Student: How does a nanobody grip a helix where a small greasy patch lies among charged side chains? That is the problem posed by this helix-turn-helix domain-containing protein from Bacteroidales.

The target sequence is: EAWLEWSRNIALSLVEYMESNGLNRNGLAERLGGSPQYISKILSGKVNFSFKSIAELEQKLNIKLLDVLELA

The starting nanobody is: QVQLVESGGGLVQAGGSLRLSCAASGFTISTYSAWWYRQAPGKEREWVAAISRGGSLIWYADSVKGRFTISRDNAKNTVYLQMNSLKPEDTAVYYCNVTSFSNGRNVAKYWGQGTQVTVSA

The two are predicted to dock like this:
């Protein structure tokens, strides 16, 4: 399903961000103002992200996420 | 010349095992995430497994969880799919894909040609 592939692509982009910035999951949680449970959810590859939630991630991390989605 | 080449497919009896390889030439796989897909005749392509470029994030489709293991050896420029406890339902052409992301940049993708896996009852 296309939306699951998009969810995984977003999660991989977040993992790449973590690796490039030397962050573990707790570090990402601190930058997002979220819980460890929230981090596990967004990295699960099974989240139906809203456009609003994507925009919030982009703003908080100063990255682009929509350009990494392969819209068929 | 840039290529991804899958190998290791073949005919195996149900309950058996196969190890698929996806070898890259002409480029370095270490900065790419890697994905396995499969497609049975007359069906849509189905995602099977994925691994991040550093190996820290690994996912499986529910249909293969506990039976398949994705791994990578960046020094050999290769990604693997270990398939155990094979079922006739696993019969398909298996494709590997590698994908690169960057903050604010276009995704680069490469696909292999596929390798046939046939699991007999």

Tutor: It has to cover the hydrophobic surface while leaving nearby charges with partners or water. At the start, binder W35, W59 and F101 surround target L12, while binder R53 pairs with target E16 and E19, and binder D62 with target K46. All structures here are models, and the binding effects are computed from them rather than measured.

Student: The first round is R53P, in CDR2. What happens without the arginine that lies against target E16 and forms those salt bridges?

Tutor: Predicted binding is stronger, and this becomes the current lead. Proline only grazes target E19, but binder S52 now rests on target V15. A stiffer loop may be worth more than exposed charge pairs.

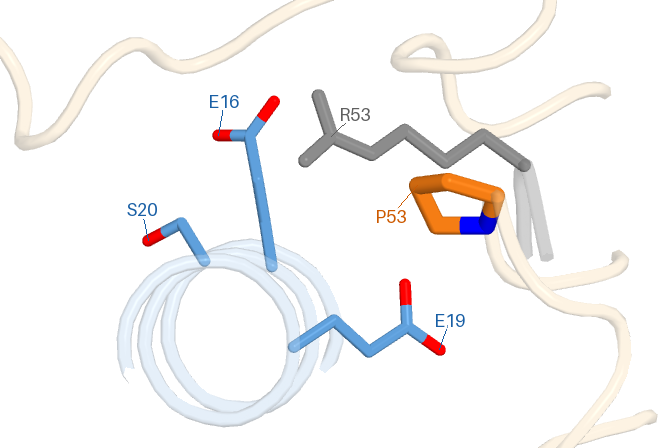
R53P beside target E16, E19 and S20, with the old side chain gray, the new one orange and target residues blue. Each close-up shows one of several predicted models, with close polar atoms joined by dashes; only those that persist from model to model count as bonds in the text.

Student: What about S102T in CDR3, where the serine's backbone hydrogen-bonds to target E16?

Tutor: It underperforms in silico, so serine stays. The backbone bond survives and binder P53 gains contact with target E16, but binder N103 leaves target I63. The branched side chain may nudge CDR3 out of position.

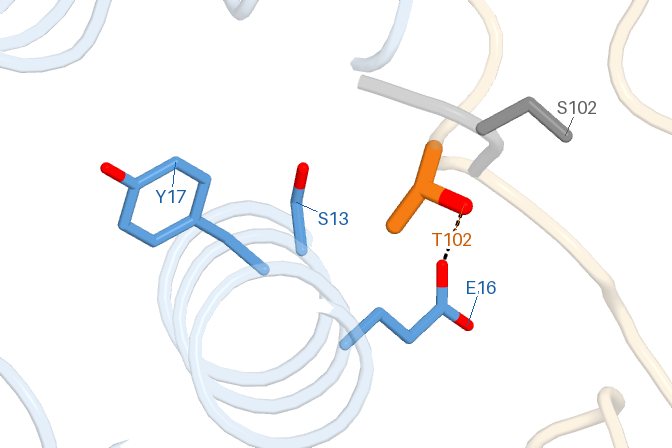
S102T with target S13, E16 and Y17.

Student: Binder S52 sits against target V15. How does S52H fare?

Tutor: It is computed to be strongly unfavorable and is dropped. No reliable bound arrangement emerges, so there are no new contacts to read. Perhaps the ring is too large for this spot.

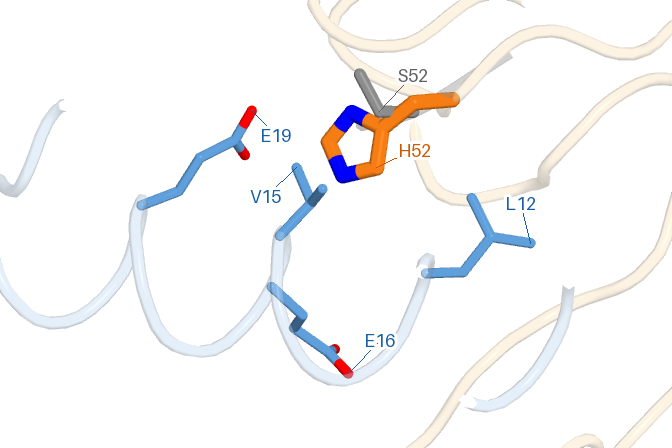
S52H with target L12, V15, E16 and E19.

Student: W59R replaces a CDR2 tryptophan that touches target R8, A11, L12, S44 and G45 and hydrogen-bonds to the S44 backbone. What follows?

Tutor: Predicted binding is far weaker, and tryptophan is kept. The complex cannot be modelled with confidence. Arginine probably cannot replace the broad ring, and it would bring positive charge near target R8.

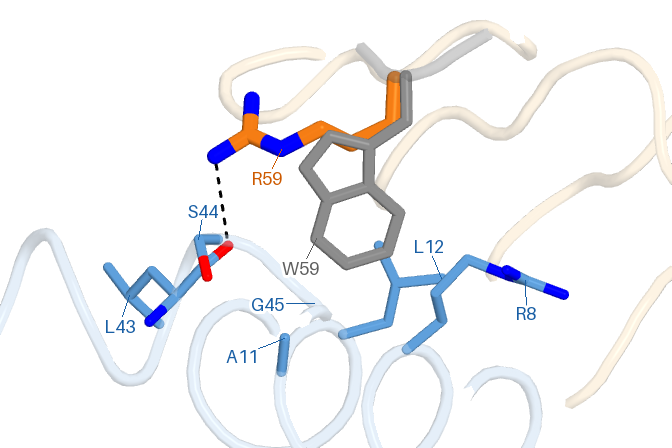
W59R with target R8, A11, L12, L43, S44 and G45.

Student: And G54L? That CDR2 glycine meets target E19 through a backbone hydrogen bond.

Tutor: The mutation is expected to enhance affinity, making R53P+G54L the current lead. Leucine keeps the bond and lies along target E19, while binder S56 adds a backbone bond to the same residue. Glutamate has a hydrocarbon stem, and covering it may help seat the loop.

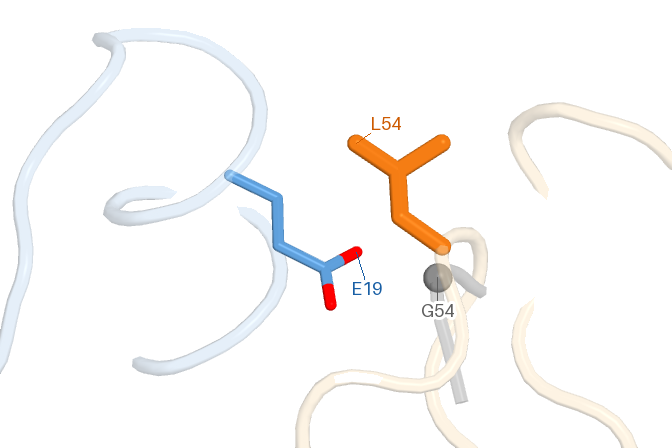
G54L with target E19.

Student: P53R restores the original arginine, where proline now only brushes target E16 and E19. How does that compare?

Tutor: It underperforms the current lead in silico by a wide margin, so proline remains. Arginine forms a salt bridge with target E16 and hydrogen bonds with E19 and S20, and binder R105 pairs with target D67. However, binder F101 and S102 lose their backbone bonds to target E16, and F101 leaves target V68. Arginine may be competing with CDR3 for the glutamate.

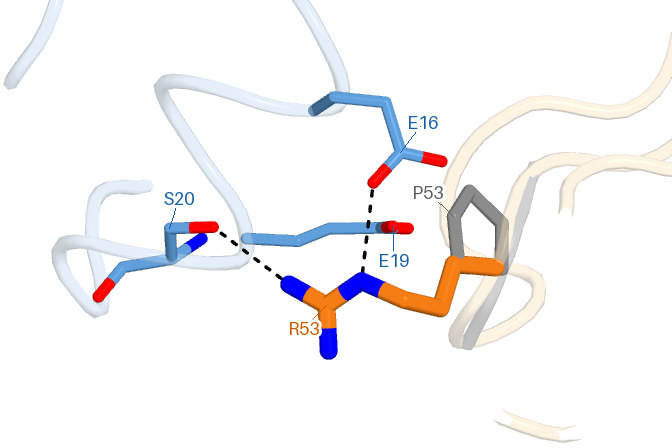
P53R with target E16, E19 and S20.

Student: What does L54N do, given that leucine both covers target E19 and bonds to it through the backbone?

Tutor: It is predicted to be harmful, and leucine stays. Asparagine still touches and hydrogen-bonds to target E19, but the backbone bonds from binder positions 54 and 56 are gone. Leucine seems better at supporting that backbone arrangement.

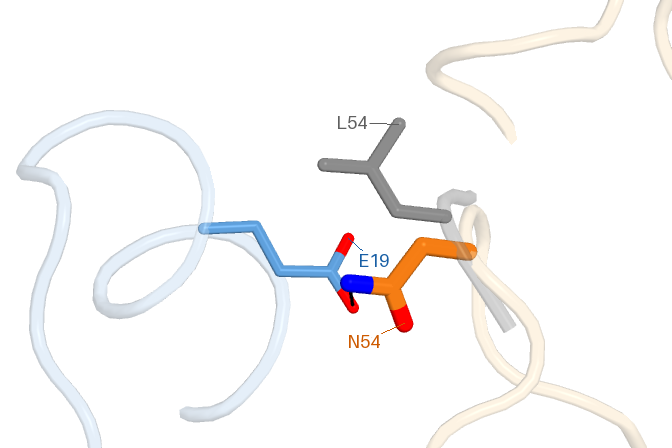
L54N with target E19.

Student: In CDR3, N103 leans on target I63 and shares a backbone-to-backbone hydrogen bond with target K64. What about N103G?

Tutor: It is predicted to be harmless, with about the same result, so the current lead keeps asparagine. Glycine loses the I63 contact and retains the backbone bond, suggesting that the side chain contributes little.

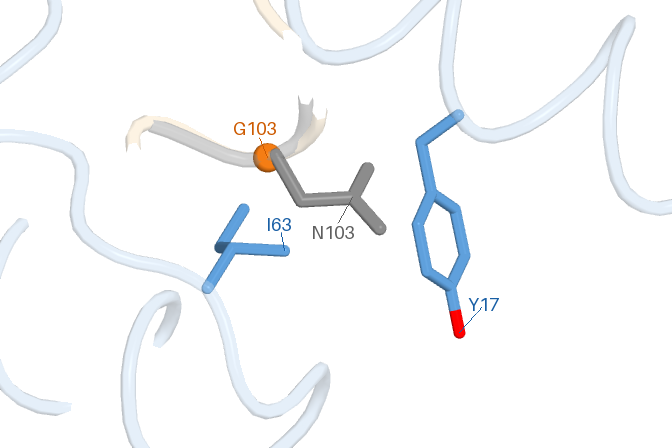
N103G with target Y17 and I63.

Student: S52T adds a methyl group to a serine that now touches target V15 and hydrogen-bonds to target E19. What is the effect?

Tutor: It is expected to reduce affinity sharply and is set aside. The nanobody has no convincing placement on the target. I would infer that even a small branch crowds this position.

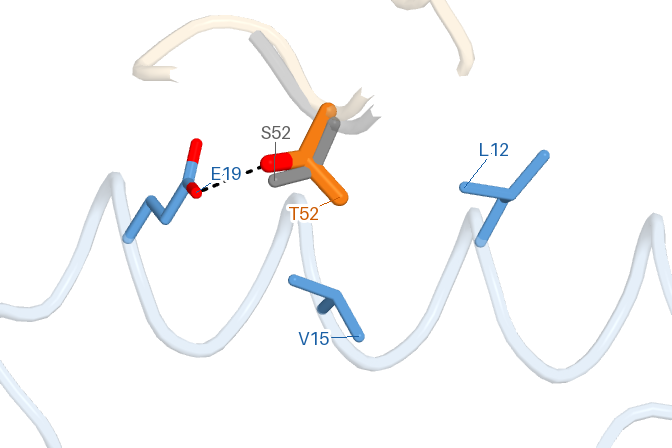
S52T with target L12, V15 and E19.

Student: L57A shortens another CDR2 residue that rests on target V15. How does that round go?

Tutor: It outperforms the current lead in silico, so R53P+G54L+L57A is carried forward. Alanine still reaches V15. Binder W59 gains contact with that valine while giving up packing against target R8, S44 and G45, and binder P53 settles on target E16. The smaller side chain may let CDR2 fit more closely against the helix.

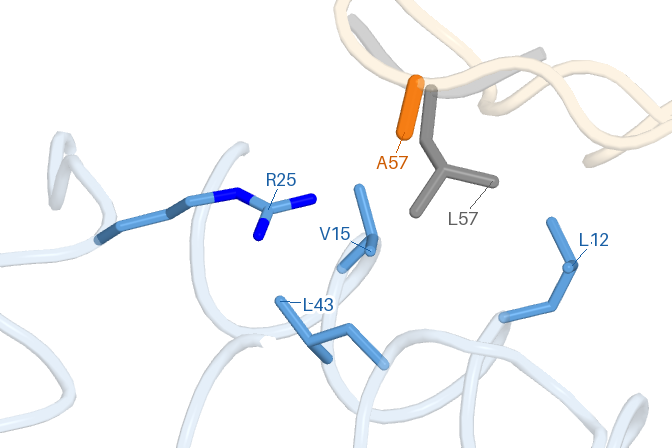
L57A with target L12, V15, R25 and L43.

Student: F101 in CDR3 contacts target N9, L12, S13, E16 and V68, with a backbone bond to E16. What happens with F101S?

Tutor: Predicted binding is much weaker, so phenylalanine stays. Serine offers only a hydrogen bond to target E16, and binder S102, N103 and R105 lose bonds to target E16, K64 and N62, respectively. The ring probably anchors the whole loop.

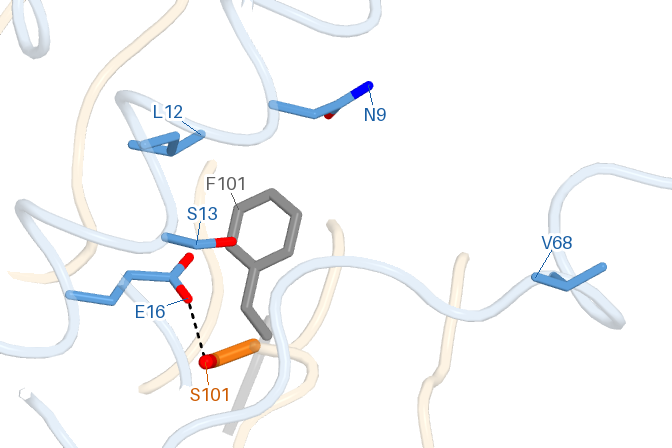
F101S with target N9, L12, S13, E16 and V68.

Student: And F101Q, putting a longer polar side chain where the ring meets those same residues?

Tutor: That is also computed to be highly unfavorable and is not kept. Glutamine bonds to target N9 and preserves the backbone bond to E16, yet CDR3 loses contacts with target N62, I63 and K64. Length and hydrogen bonding apparently cannot replace a broad nonpolar face.

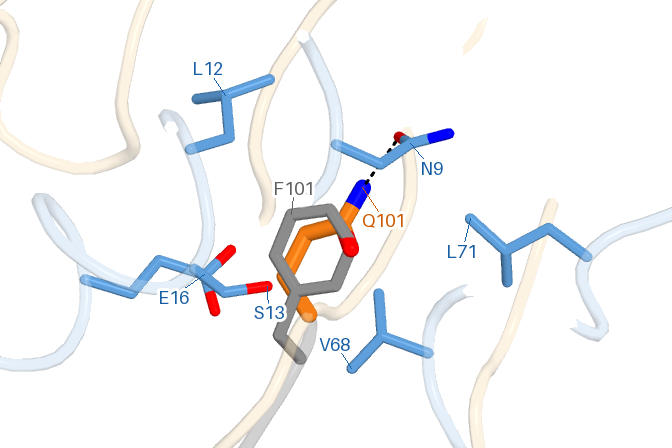
F101Q with target N9, L12, S13, E16, V68 and L71.

Student: S52Y keeps a hydroxyl, though on a ring, where serine meets target V15 and E19. What is the prediction?

Tutor: The mutation is predicted to be very harmful, and serine remains. Again no trustworthy complex emerges. Histidine, threonine and tyrosine are all larger than serine, so limited room would explain all three, though no contacts confirm it.

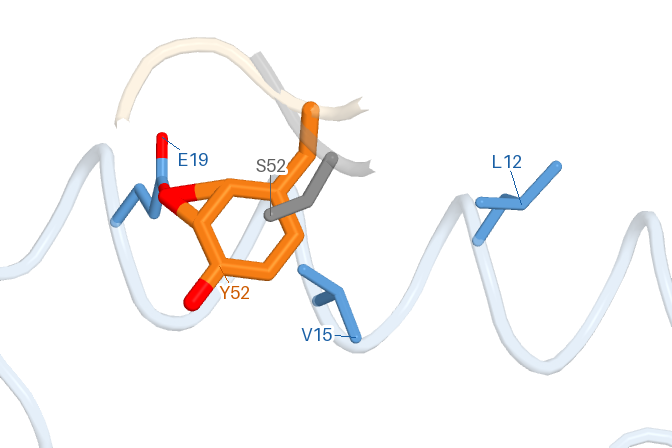
S52Y with target L12, V15 and E19.

Student: How about P53S, now that the proline lies against target E16?

Tutor: It is expected to reduce affinity, so proline is retained. Serine hydrogen-bonds to target E16 and E19 through both side chain and backbone. Meanwhile binder S52 leaves target V15, and binder F101 loses its contact with target N9 and its backbone bond to E16. As with arginine, local polar gains seem to disturb the wider fit.

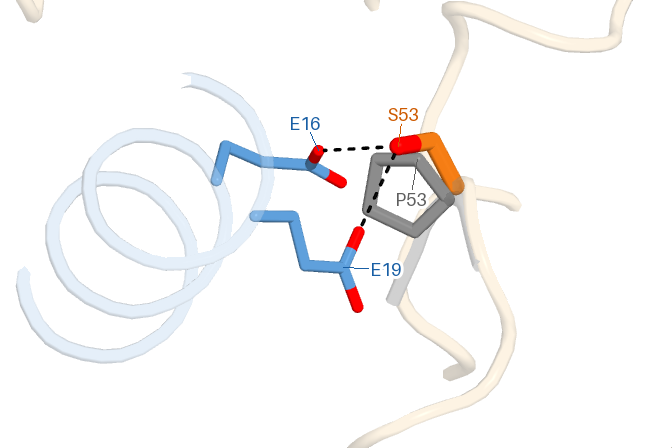
P53S with target E16 and E19.

Student: G104 in CDR3 only skims target K64, D67 and V68. What does G104R do?

Tutor: It underperforms in silico, and glycine stays. Arginine hardly reaches target D67 and forms no salt bridge. Binder F101 gains target L71, but binder R105 loses its bonds to target N62, and binder P53 its packing on target E16. The loop may need glycine's small size or flexibility.

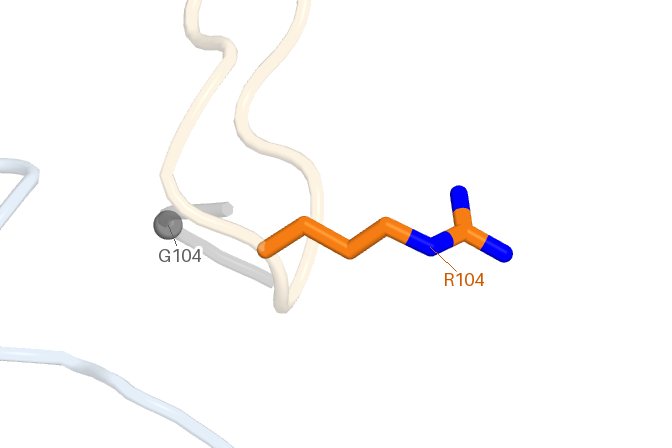
G104R with the old binder laid onto the new pose and no target residue close enough to be drawn.

Student: And A50D, at a CDR2 alanine that makes only glancing contact with target L12?

Tutor: Predicted binding is far weaker, so alanine is kept. Aspartate presses against L12, and binder W59 loses contact with target A11. The likely cost is stripping water from a charge beside a hydrophobic residue.

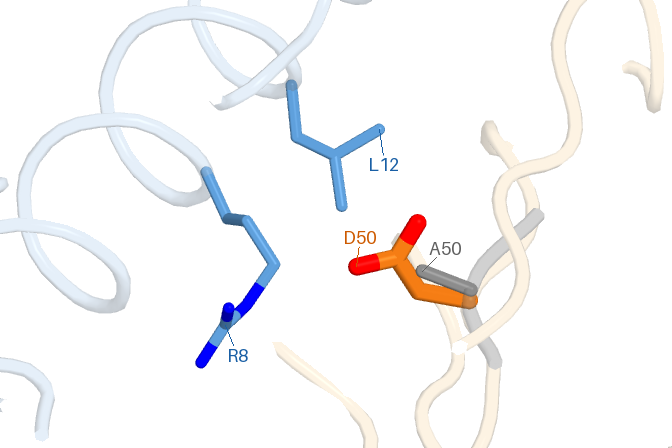
A50D with target R8 and L12.

Student: Which design comes out best overall?

Tutor: R53P+G54L+L57A, with all three mutations in CDR2. Its predicted binding is far stronger than that of the starting nanobody, and its interface is modelled with confidence.

Its sequence is: QVQLVESGGGLVQAGGSLRLSCAASGFTISTYSAWWYRQAPGKEREWVAAISPLGSAIWYADSVKGRFTISRDNAKNTVYLQMNSLKPEDTAVYYCNVTSFSNGRNVAKYWGQGTQVTVSA

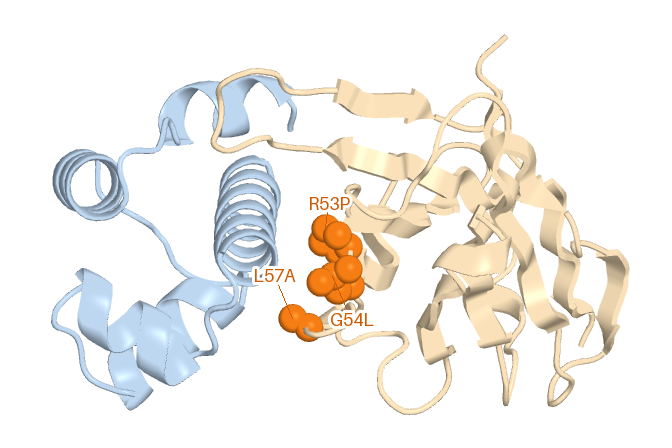
The final complex, with the target pale blue, the binder pale orange and the side chains changed by R53P+G54L+L57A as orange spheres.

Student: So what does this target want from a binder?

Tutor: The predictions favor aromatic cover around target L12, from binder W59 and F101, alongside W35, which no round tests. Near target V15 they favor small residues, serine at binder position 52 and alanine at 57. Target E16 and E19 are best met largely by backbone hydrogen bonds, with proline at binder position 53 and leucine at 54. In CDR3, serine is preferred at 102 and glycine at 104, while the side chain at 103 appears dispensable.

They argue against extra bulk at binder position 52, a negative charge at 50, and polar replacements for the rings at 59 and 101. They also disfavor chasing the glutamates with polar side chains at 53 or 54, where the new bonds come with lost contacts elsewhere.